Substitutions in a minibinder against a putative transcriptional regulator from Nitrososphaerota

The starting design was a helical minibinder of 92 residues that lay with its fourth helix across helices, strands and a loop of the target, a putative transcriptional regulator from Nitrososphaerota. All structures and outcomes described here were predicted computationally, and none was tested experimentally.

Target sequence: METEFEKEARTRNHVECQVDEIWSVLGKTWALLILKKLSESKSTRFNEIKKAIPMISNTVLSERLRDLEDNGLITKKIYAQVPIRVEYSITKHTQDLGKILRHLDKWVEQRKKPTKKR

Starting binder sequence: SKKKKKLLKQFEEAIKLFGYDTSSKKFKDAADDLADYVEKNNVKYYSDDKYSKEFDKAFAKVLKGVGLDPDTDDSYDDLFFLLADLVRDYNN

Here is the predicted structure of the unmutated complex.
């Protein structure tokens, strides 16, 4: 029979895996750029994300969106219509991350400015 | 294989749900080829850069097989996502 100590250790280990999974998802190629793009609008369509990240393949974008959704960072809305339409949004509890990503984008933009000032 | 036949049925059901015709030989052949590729290549490698380009080509044949053009049909990408979701769930 499992002891109270062993039960608590197993429960704590499960929580740590969930935290590591979120960090792992955020560290995947394009994940943060996708979240940044989604944070700029109330909703965004798949092809709008592709235009913002032209190097990304459809398969990779699909996988990243599923990973983000599985971890509660985004949600999707499927419009039951013909033709089909799907839209993506960051979740409410992820709004603060959107603000952080916009600050990071500003920092990145400042690194590009030395070429020309007009 | 029984898993492959299930995946093929799921492709057809998803596409039919949104009003597209799945009866053509072009669609059926492309869907079978995609399902074969999924079965052969283990879905763990789905998001690897090498295999993602090969998957894009296989998905494109399916979507073109139901008459969608990636350059003019916004729904191409939306349906792409839904089919890719089925592939991701193949071993689950």
């Amino acid at each position: 029979m499992e002891t109270e100590f062993e039960k608590e250790a197993r429960t704590r280990n499960h929580v740590e895996c969930q935290v590591d999974e979120i960090w792992s998802v955020l560290g995947k190629t394009w994940a943060l750029l996708i979240l940044k793009k989604l944070s700029e609008s109330k909703s965004t369509r798949f092809n709008e994300i592709k235009k913002a990240i032209p190097m990304i393949s459809n398969t990779v974008l699909s996988e990243r969106l599923r990973d983000l959704e599985d971890n509660g960072l985004i949600t999707k809305k499927i419009y039951a219509q013909v033709p089909i339409r799907v839209e993506y949004s960051i979740t409410k509890h992820t709004q603060d991350l959107g603000k952080i990503l916009r600050h990071l984008d500003k920092w990145v933009e400042q690194r590009k400015k030395p070429t020309k000032k007009r | 294989s029984k898993k492959k036949k299930k995946l093929l049925k799921q492709f057809e059901e998803a596409i039919k749900l949104f009003g597209y015709d799945t009866s053509s030989k072009k669609f059926k052949d492309a869907a079978d080829d995609l399902a074969d590729y999924v079965e052969k290549n283990n879905v763990k490698y789905y998001s690897d850069d090498k295999y993602s380009k090969e998957f894009d080509k296989a998905f494109a044949k399916v979507l073109k097989g139901v008459g969608l053009d990636p350059d003019t049909d916004d729904s191409y990408d939306d349906l792409f996502f839904l089919l890719a979701d089925l592939v991701r769930d193949y071993n689950n």

Binder Phe81 rested among target Phe46, Ser62, Leu65, Lys76 and Tyr88, while binder Phe18 and Leu82 met target Ile84. Binder Asp56 and Phe80 lay against target Asn58 and Thr59. Salt bridges ran along the fourth helix, including those from Asp77 to target Lys50 and from Asp85 and Asp89 to target Arg66. Each trial modified the best design so far, called the reference, and was compared with it.

Trial 1 combined p.Asp56Tyr, p.Asp77Trp and p.Arg88Lys and ranked far lower than the starting design. No reliable binding position emerged. Binder Asp56 had hydrogen-bonded to target Asn58 and Thr59, binder Asp77 had paired with target Lys50, and binder Arg88 had reached target Glu63, Asp67 and Asp70. Disturbing these polar contacts was a plausible cause, although the individual effects could not be separated.

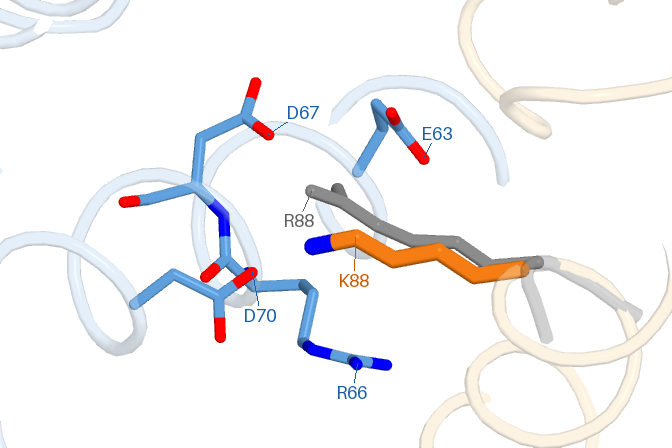
Binder p.Arg88Lys, overlaid on the earlier pose, with the old side chain gray, the new one orange, and target Glu63, Arg66, Asp67 and Asp70 blue. These views use one predicted model apiece and draw its polar contacts as dashes; the text counts only contacts that most of the models share.

Trial 2 made p.Phe81Ile, which ranked higher and became the reference. The smaller, branched side chain in the fourth helix still touched target Phe46 and Ser62 but gave up target Leu65, Lys76 and Tyr88. Binder Asp85 gained a salt bridge to target Lys76, so removing the ring may have freed that lysine while preserving a nonpolar contact.

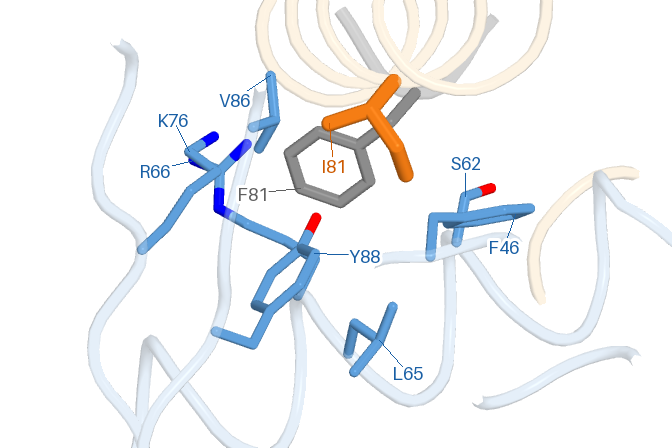
Binder p.Phe81Ile among target Phe46, Ser62, Leu65, Lys76 and Tyr88.

In trial 3, p.Ser52Val, p.Asp56Glu and p.Asp78Asn together ranked higher, and all were carried forward. In the third helix, Val52 kept the packing against target Thr59, and binder Glu56 hydrogen-bonded to that threonine's side chain and backbone. Binder Asn78 gave up a salt bridge to target Arg45 and bonded to the backbone of target Ile84 instead of Val86. Binder Tyr46 also gained hydrogen bonds to target Glu63. No single substitution could be credited.

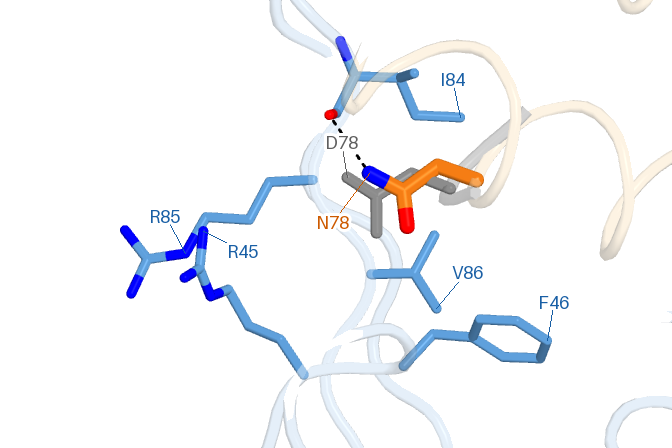
Binder p.Asp78Asn beside target Arg45, Phe46, Ile84, Arg85 and Val86.

With p.Ile81His, trial 4 ranked far lower. In the new reference, Ile81 lay against target Phe46, Val86 and Tyr88. Histidine added hydrogen bonds to target Ser62 and Tyr88 but left target Val86. The new bonds may not have repaid the cost of placing a polar ring in a largely hydrophobic patch.

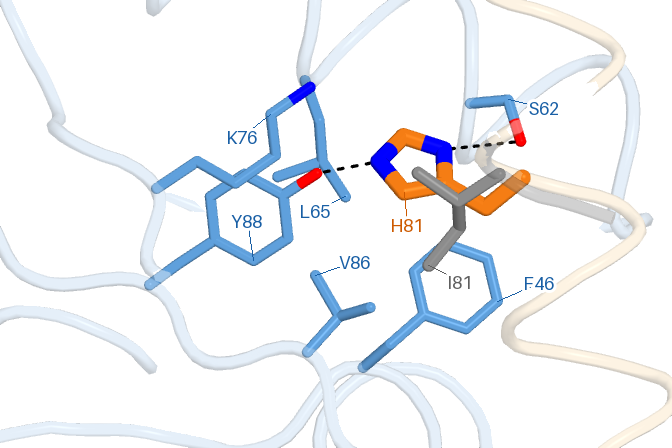
Binder p.Ile81His with target Phe46, Ser62, Val86 and Tyr88.

Trial 5 introduced p.Tyr46Lys into a binder loop and ranked far lower. The tyrosine had rested against target Thr59, Ser62 and Glu63 and hydrogen-bonded to the last, whereas the variant could not be placed with confidence. A flexible, positive side chain apparently could not replace the ring, even near a glutamate.

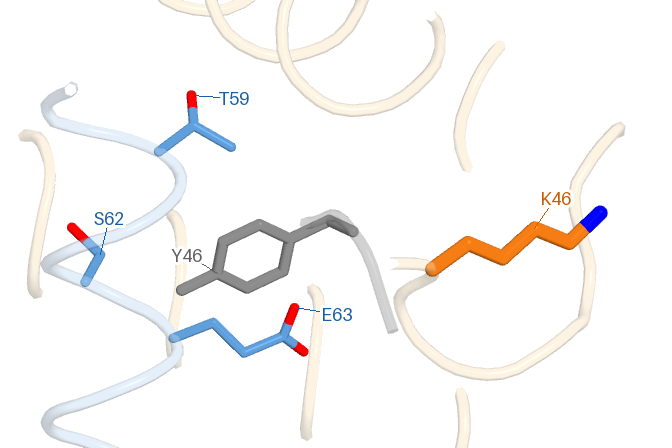
Binder p.Tyr46Lys, overlaid on the earlier pose, near target Thr59, Ser62 and Glu63.

The substitution in trial 6, p.Asp85Leu, ranked far lower and left the binding position uncertain. Binder Asp85 had formed salt bridges with target Arg66 and Lys76, which leucine cannot make. Their loss probably outweighed any relief of repulsion from nearby target Glu69.

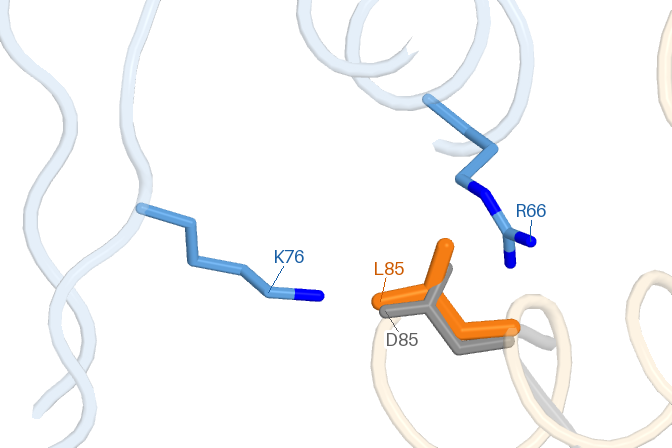
Binder p.Asp85Leu, overlaid on the earlier pose, with target Arg66 and Lys76.

Trial 7 tested p.Asp77Trp alone, and the design ranked lower. The aspartate had touched target Phe46, paired with target Lys50 and hydrogen-bonded to target Asn58. Tryptophan only leaned against that asparagine, suggesting that a large aromatic surface was a poor exchange for complementary charge.

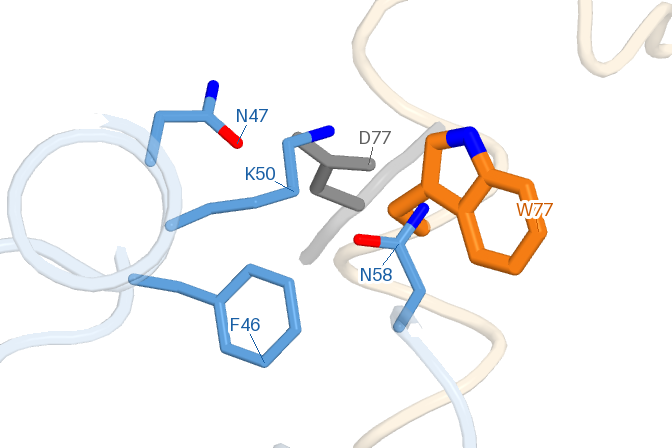
Binder p.Asp77Trp beside target Phe46, Asn47, Lys50 and Asn58.

In trial 8, p.Ala84Ser ranked lower. Both alanine and serine at this fourth-helix position merely grazed target Ser62, so the local contacts did not explain the result. Elsewhere, binder Tyr46 exchanged its packing against that target serine for a hydrogen bond and lost its bond to the backbone of target Glu63.

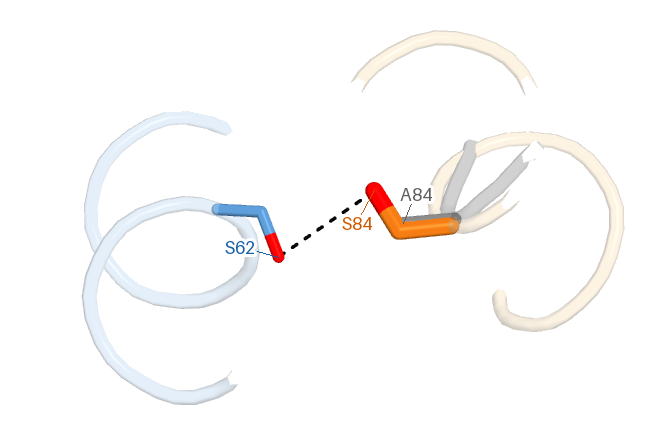
Binder p.Ala84Ser next to target Ser62.

Trial 9 carried p.Glu56Tyr and ranked far lower. The glutamate had tied the third helix to target Thr59 through hydrogen bonds, and with tyrosine no dependable complex was predicted. A bulky phenol probably could not accept those bonds in the geometry available to a carboxylate.

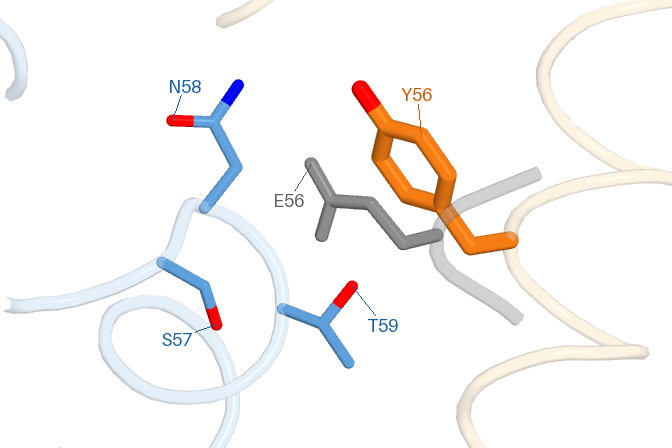
Binder p.Glu56Tyr with target Ser57, Asn58 and Thr59.

For p.Leu79Ile in trial 10, the ranking was essentially unchanged, and the reference kept leucine. Either side chain reached from the fourth helix to target Ile84. This hydrophobic contact appeared indifferent to where the side chain branched.

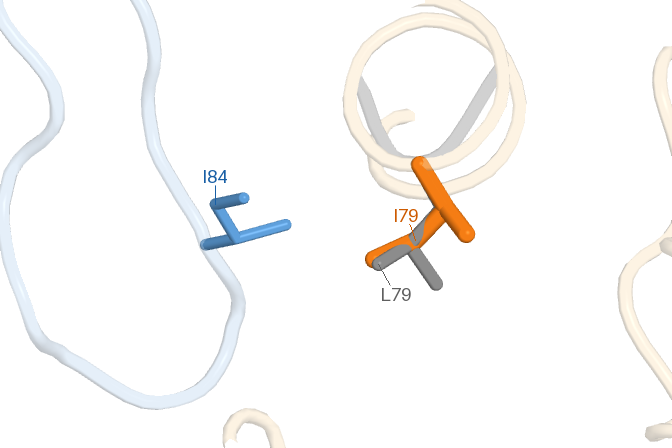
Binder p.Leu79Ile against target Ile84.

Trial 11, p.Glu56Met, ranked far lower. Methionine still touched target Thr59 but made none of the glutamate's hydrogen bonds, and binder Ser47 lost its bond to target Arg64. Because methionine is similarly long and flexible, the result suggested that position 56 depended on polar bonding more than on filling space.

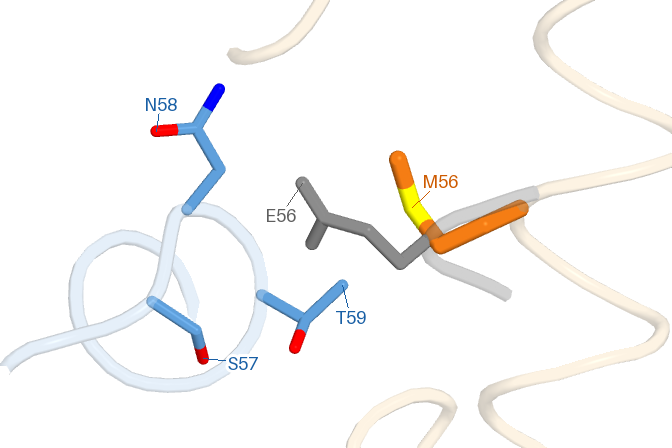
Binder p.Glu56Met near target Ser57, Asn58 and Thr59.

Trial 12 joined p.Leu17Gln, p.Ile81His and p.Ala84Thr and ranked far lower, with no trustworthy placement on the target. Binder Leu17, in the first helix, had made no consistent contact, and binder Ala84 had only brushed target Ser62. Histidine at position 81 had already caused a large drop alone and may have sufficed here, leaving the other effects unknown.

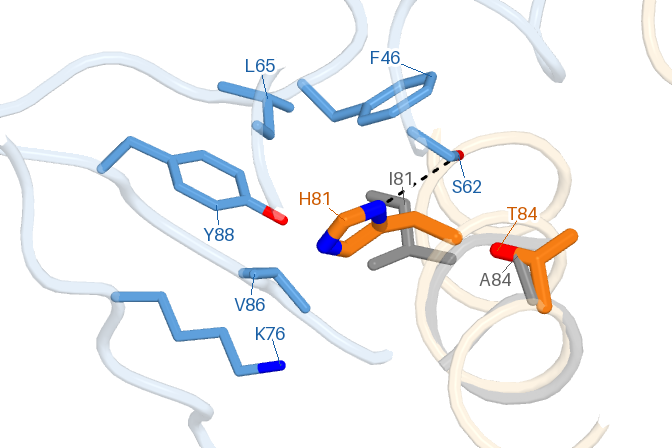
Binder p.Ile81His and p.Ala84Thr with target Phe46, Ser62, Val86 and Tyr88.

In trial 13, p.Tyr76Phe ranked about level with the reference and was not retained. With or without its hydroxyl, this fourth-helix ring made only marginal contact with target Asn58, so the hydroxyl seemed to contribute little.

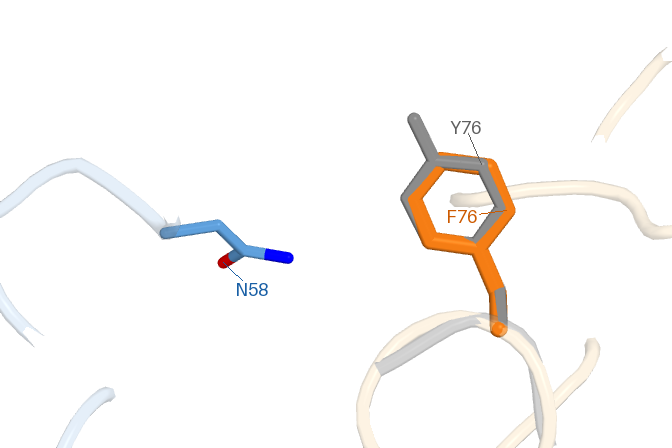
Binder p.Tyr76Phe beside target Asn58.

The combination of p.Leu17Gln, p.Phe59Leu and p.Ile81His in trial 14 ranked far lower. Binder Gln17 just reached target Ala80, and binder position 59 lost a faint contact with target Thr59. Binder His81 again hydrogen-bonded to target Ser62 and Tyr88 while leaving target Val86. The outcome resembled that of histidine alone, with no evident rescue by its companions.

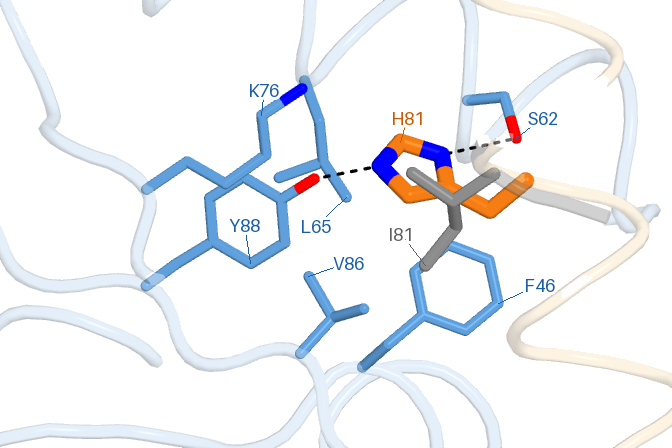
Binder p.Ile81His among target Phe46, Ser62, Leu65, Val86 and Tyr88.

Trial 15 made p.Asp85Ile and ranked far lower. As with leucine, the variant found no convincing position and lacked the charge that had engaged target Arg66 and Lys76. Similar outcomes for differently branched side chains pointed to the missing carboxylate as the likely cause.

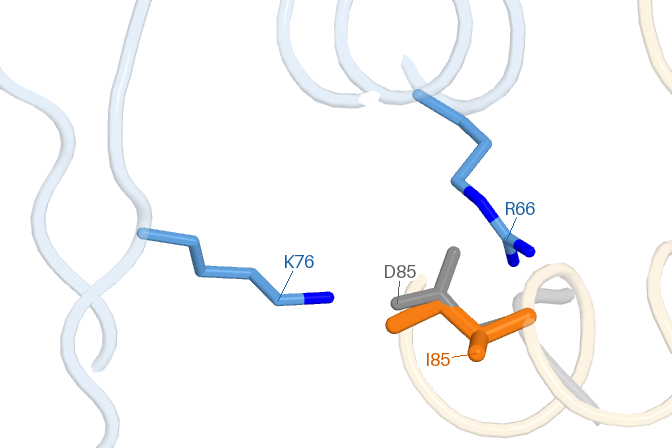
Binder p.Asp85Ile, overlaid on the earlier pose, near target Arg66 and Lys76.

With p.Tyr45Leu, the design in trial 16 ranked far lower. The loop tyrosine had lain against target Glu63, but leucine made no lasting contact. Neighbouring binder Tyr46 also lost its packing against target Ser62 and its hydrogen bonds to target Glu63, so the ring at position 45 may have helped seat the whole loop.

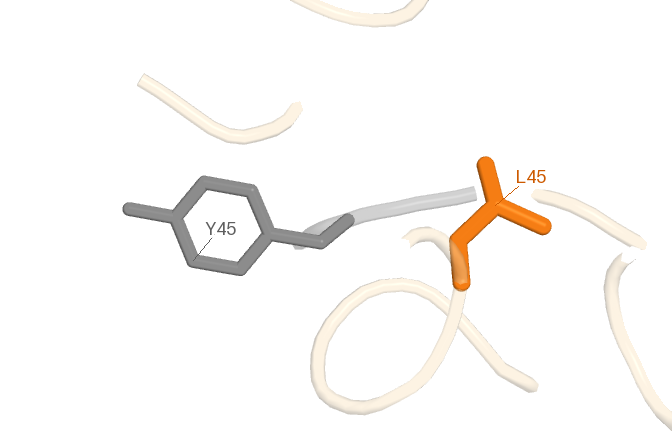
Binder p.Tyr45Leu, with the old binder overlaid on the new pose and no target residue near enough to draw.

Trial 17 combined p.Ser75Lys, p.Asn78Asp and p.Ile81Asp and ranked far lower. Binder Lys75 touched target Pro83, and binder Asp78 recovered the salt bridge to target Arg45 but left target Ile84 and Val86. Binder Asp81 sat against target Phe46 and hydrogen-bonded to target Ser62 and Tyr88. Burying a charge there was probably costly, although the trial did not isolate that effect.

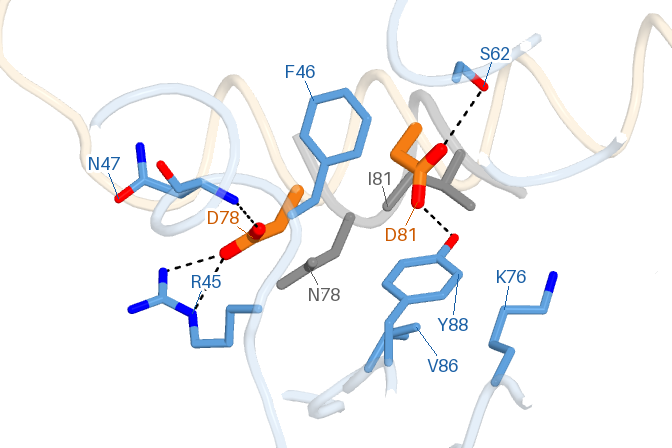
Binder p.Asn78Asp and p.Ile81Asp with target Arg45, Phe46, Ser62, Val86 and Tyr88.

In trial 18, p.Tyr45Glu, p.Phe80Ser and p.Asp89Trp ranked far lower, and the arrangement of the complex was unresolved. The substitutions put a negative charge where tyrosine had met target Glu63, removed the ring covering target Asn58 and Thr59, and eliminated an acidic partner of target Arg66. Any of these could have contributed.

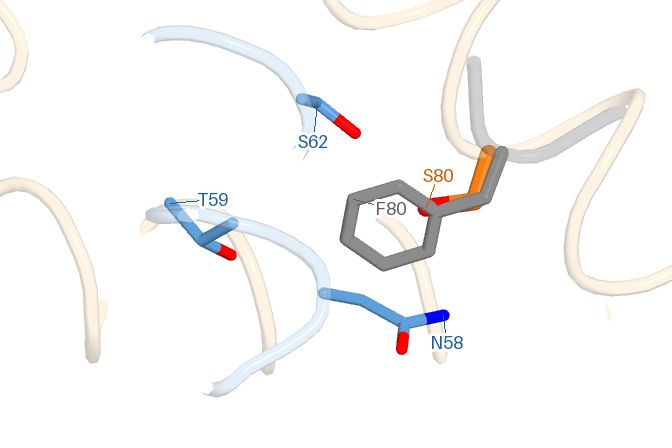
Binder p.Phe80Ser, overlaid on the earlier pose, beside target Asn58, Thr59 and Ser62.

Trial 19 brought together p.Phe18Met, p.Val52Leu and p.Asp77Gln and ranked far lower. Binder Met18 and Leu52 extended their packing to target Ile78 and Val60, respectively. However, binder Gln77 lacked the salt bridge to target Lys50 and the hydrogen bond to target Asn58, and binder Glu56 lost some of its bonding to target Thr59. The polar losses may have outweighed the added packing, but no substitution could be singled out.

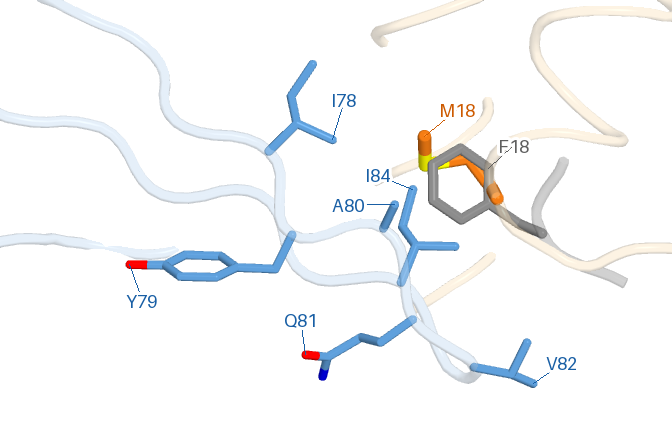
Binder p.Phe18Met near target Ile78, Ala80 and Ile84.

The best design overall came from trial 3 and ranked far higher than the start. It carried p.Ser52Val, p.Asp56Glu, p.Asp78Asn and p.Phe81Ile, and its interface was predicted with confidence.

Final binder sequence: SKKKKKLLKQFEEAIKLFGYDTSSKKFKDAADDLADYVEKNNVKYYSDDKYVKEFEKAFAKVLKGVGLDPDTDDSYDNLFILLADLVRDYNN

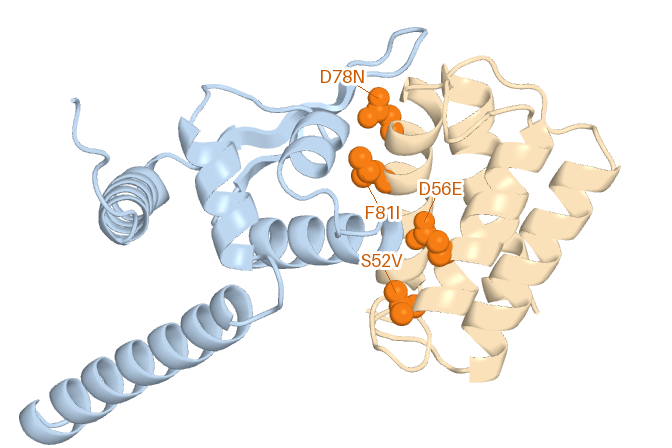
The final complex, with the target pale blue, the binder pale orange and the side chains that differ from the start as orange spheres.

Against this target, the predictions favored a compact nonpolar side chain at binder position 81, facing target Phe46, Val86 and Tyr88, with polar contacts around it. They favored carboxylates at binder position 56 for target Thr59, at 77 for target Lys50 and Asn58, and at 85 for target Arg66 and Lys76, along with loop tyrosines at 45 and 46 against target Glu63. Binder Val52, Asn78, Phe18, Phe80, Arg88 and Asp89 also belonged to the favored interface, although none was tested alone. Conservative substitutions at binder positions 76 and 79 were tolerated without benefit. The predictions argued against polar residues at binder position 81, serine at 84, hydrophobic or aromatic replacements for the key carboxylates, and removal of either loop ring, even where a substitution added new contacts.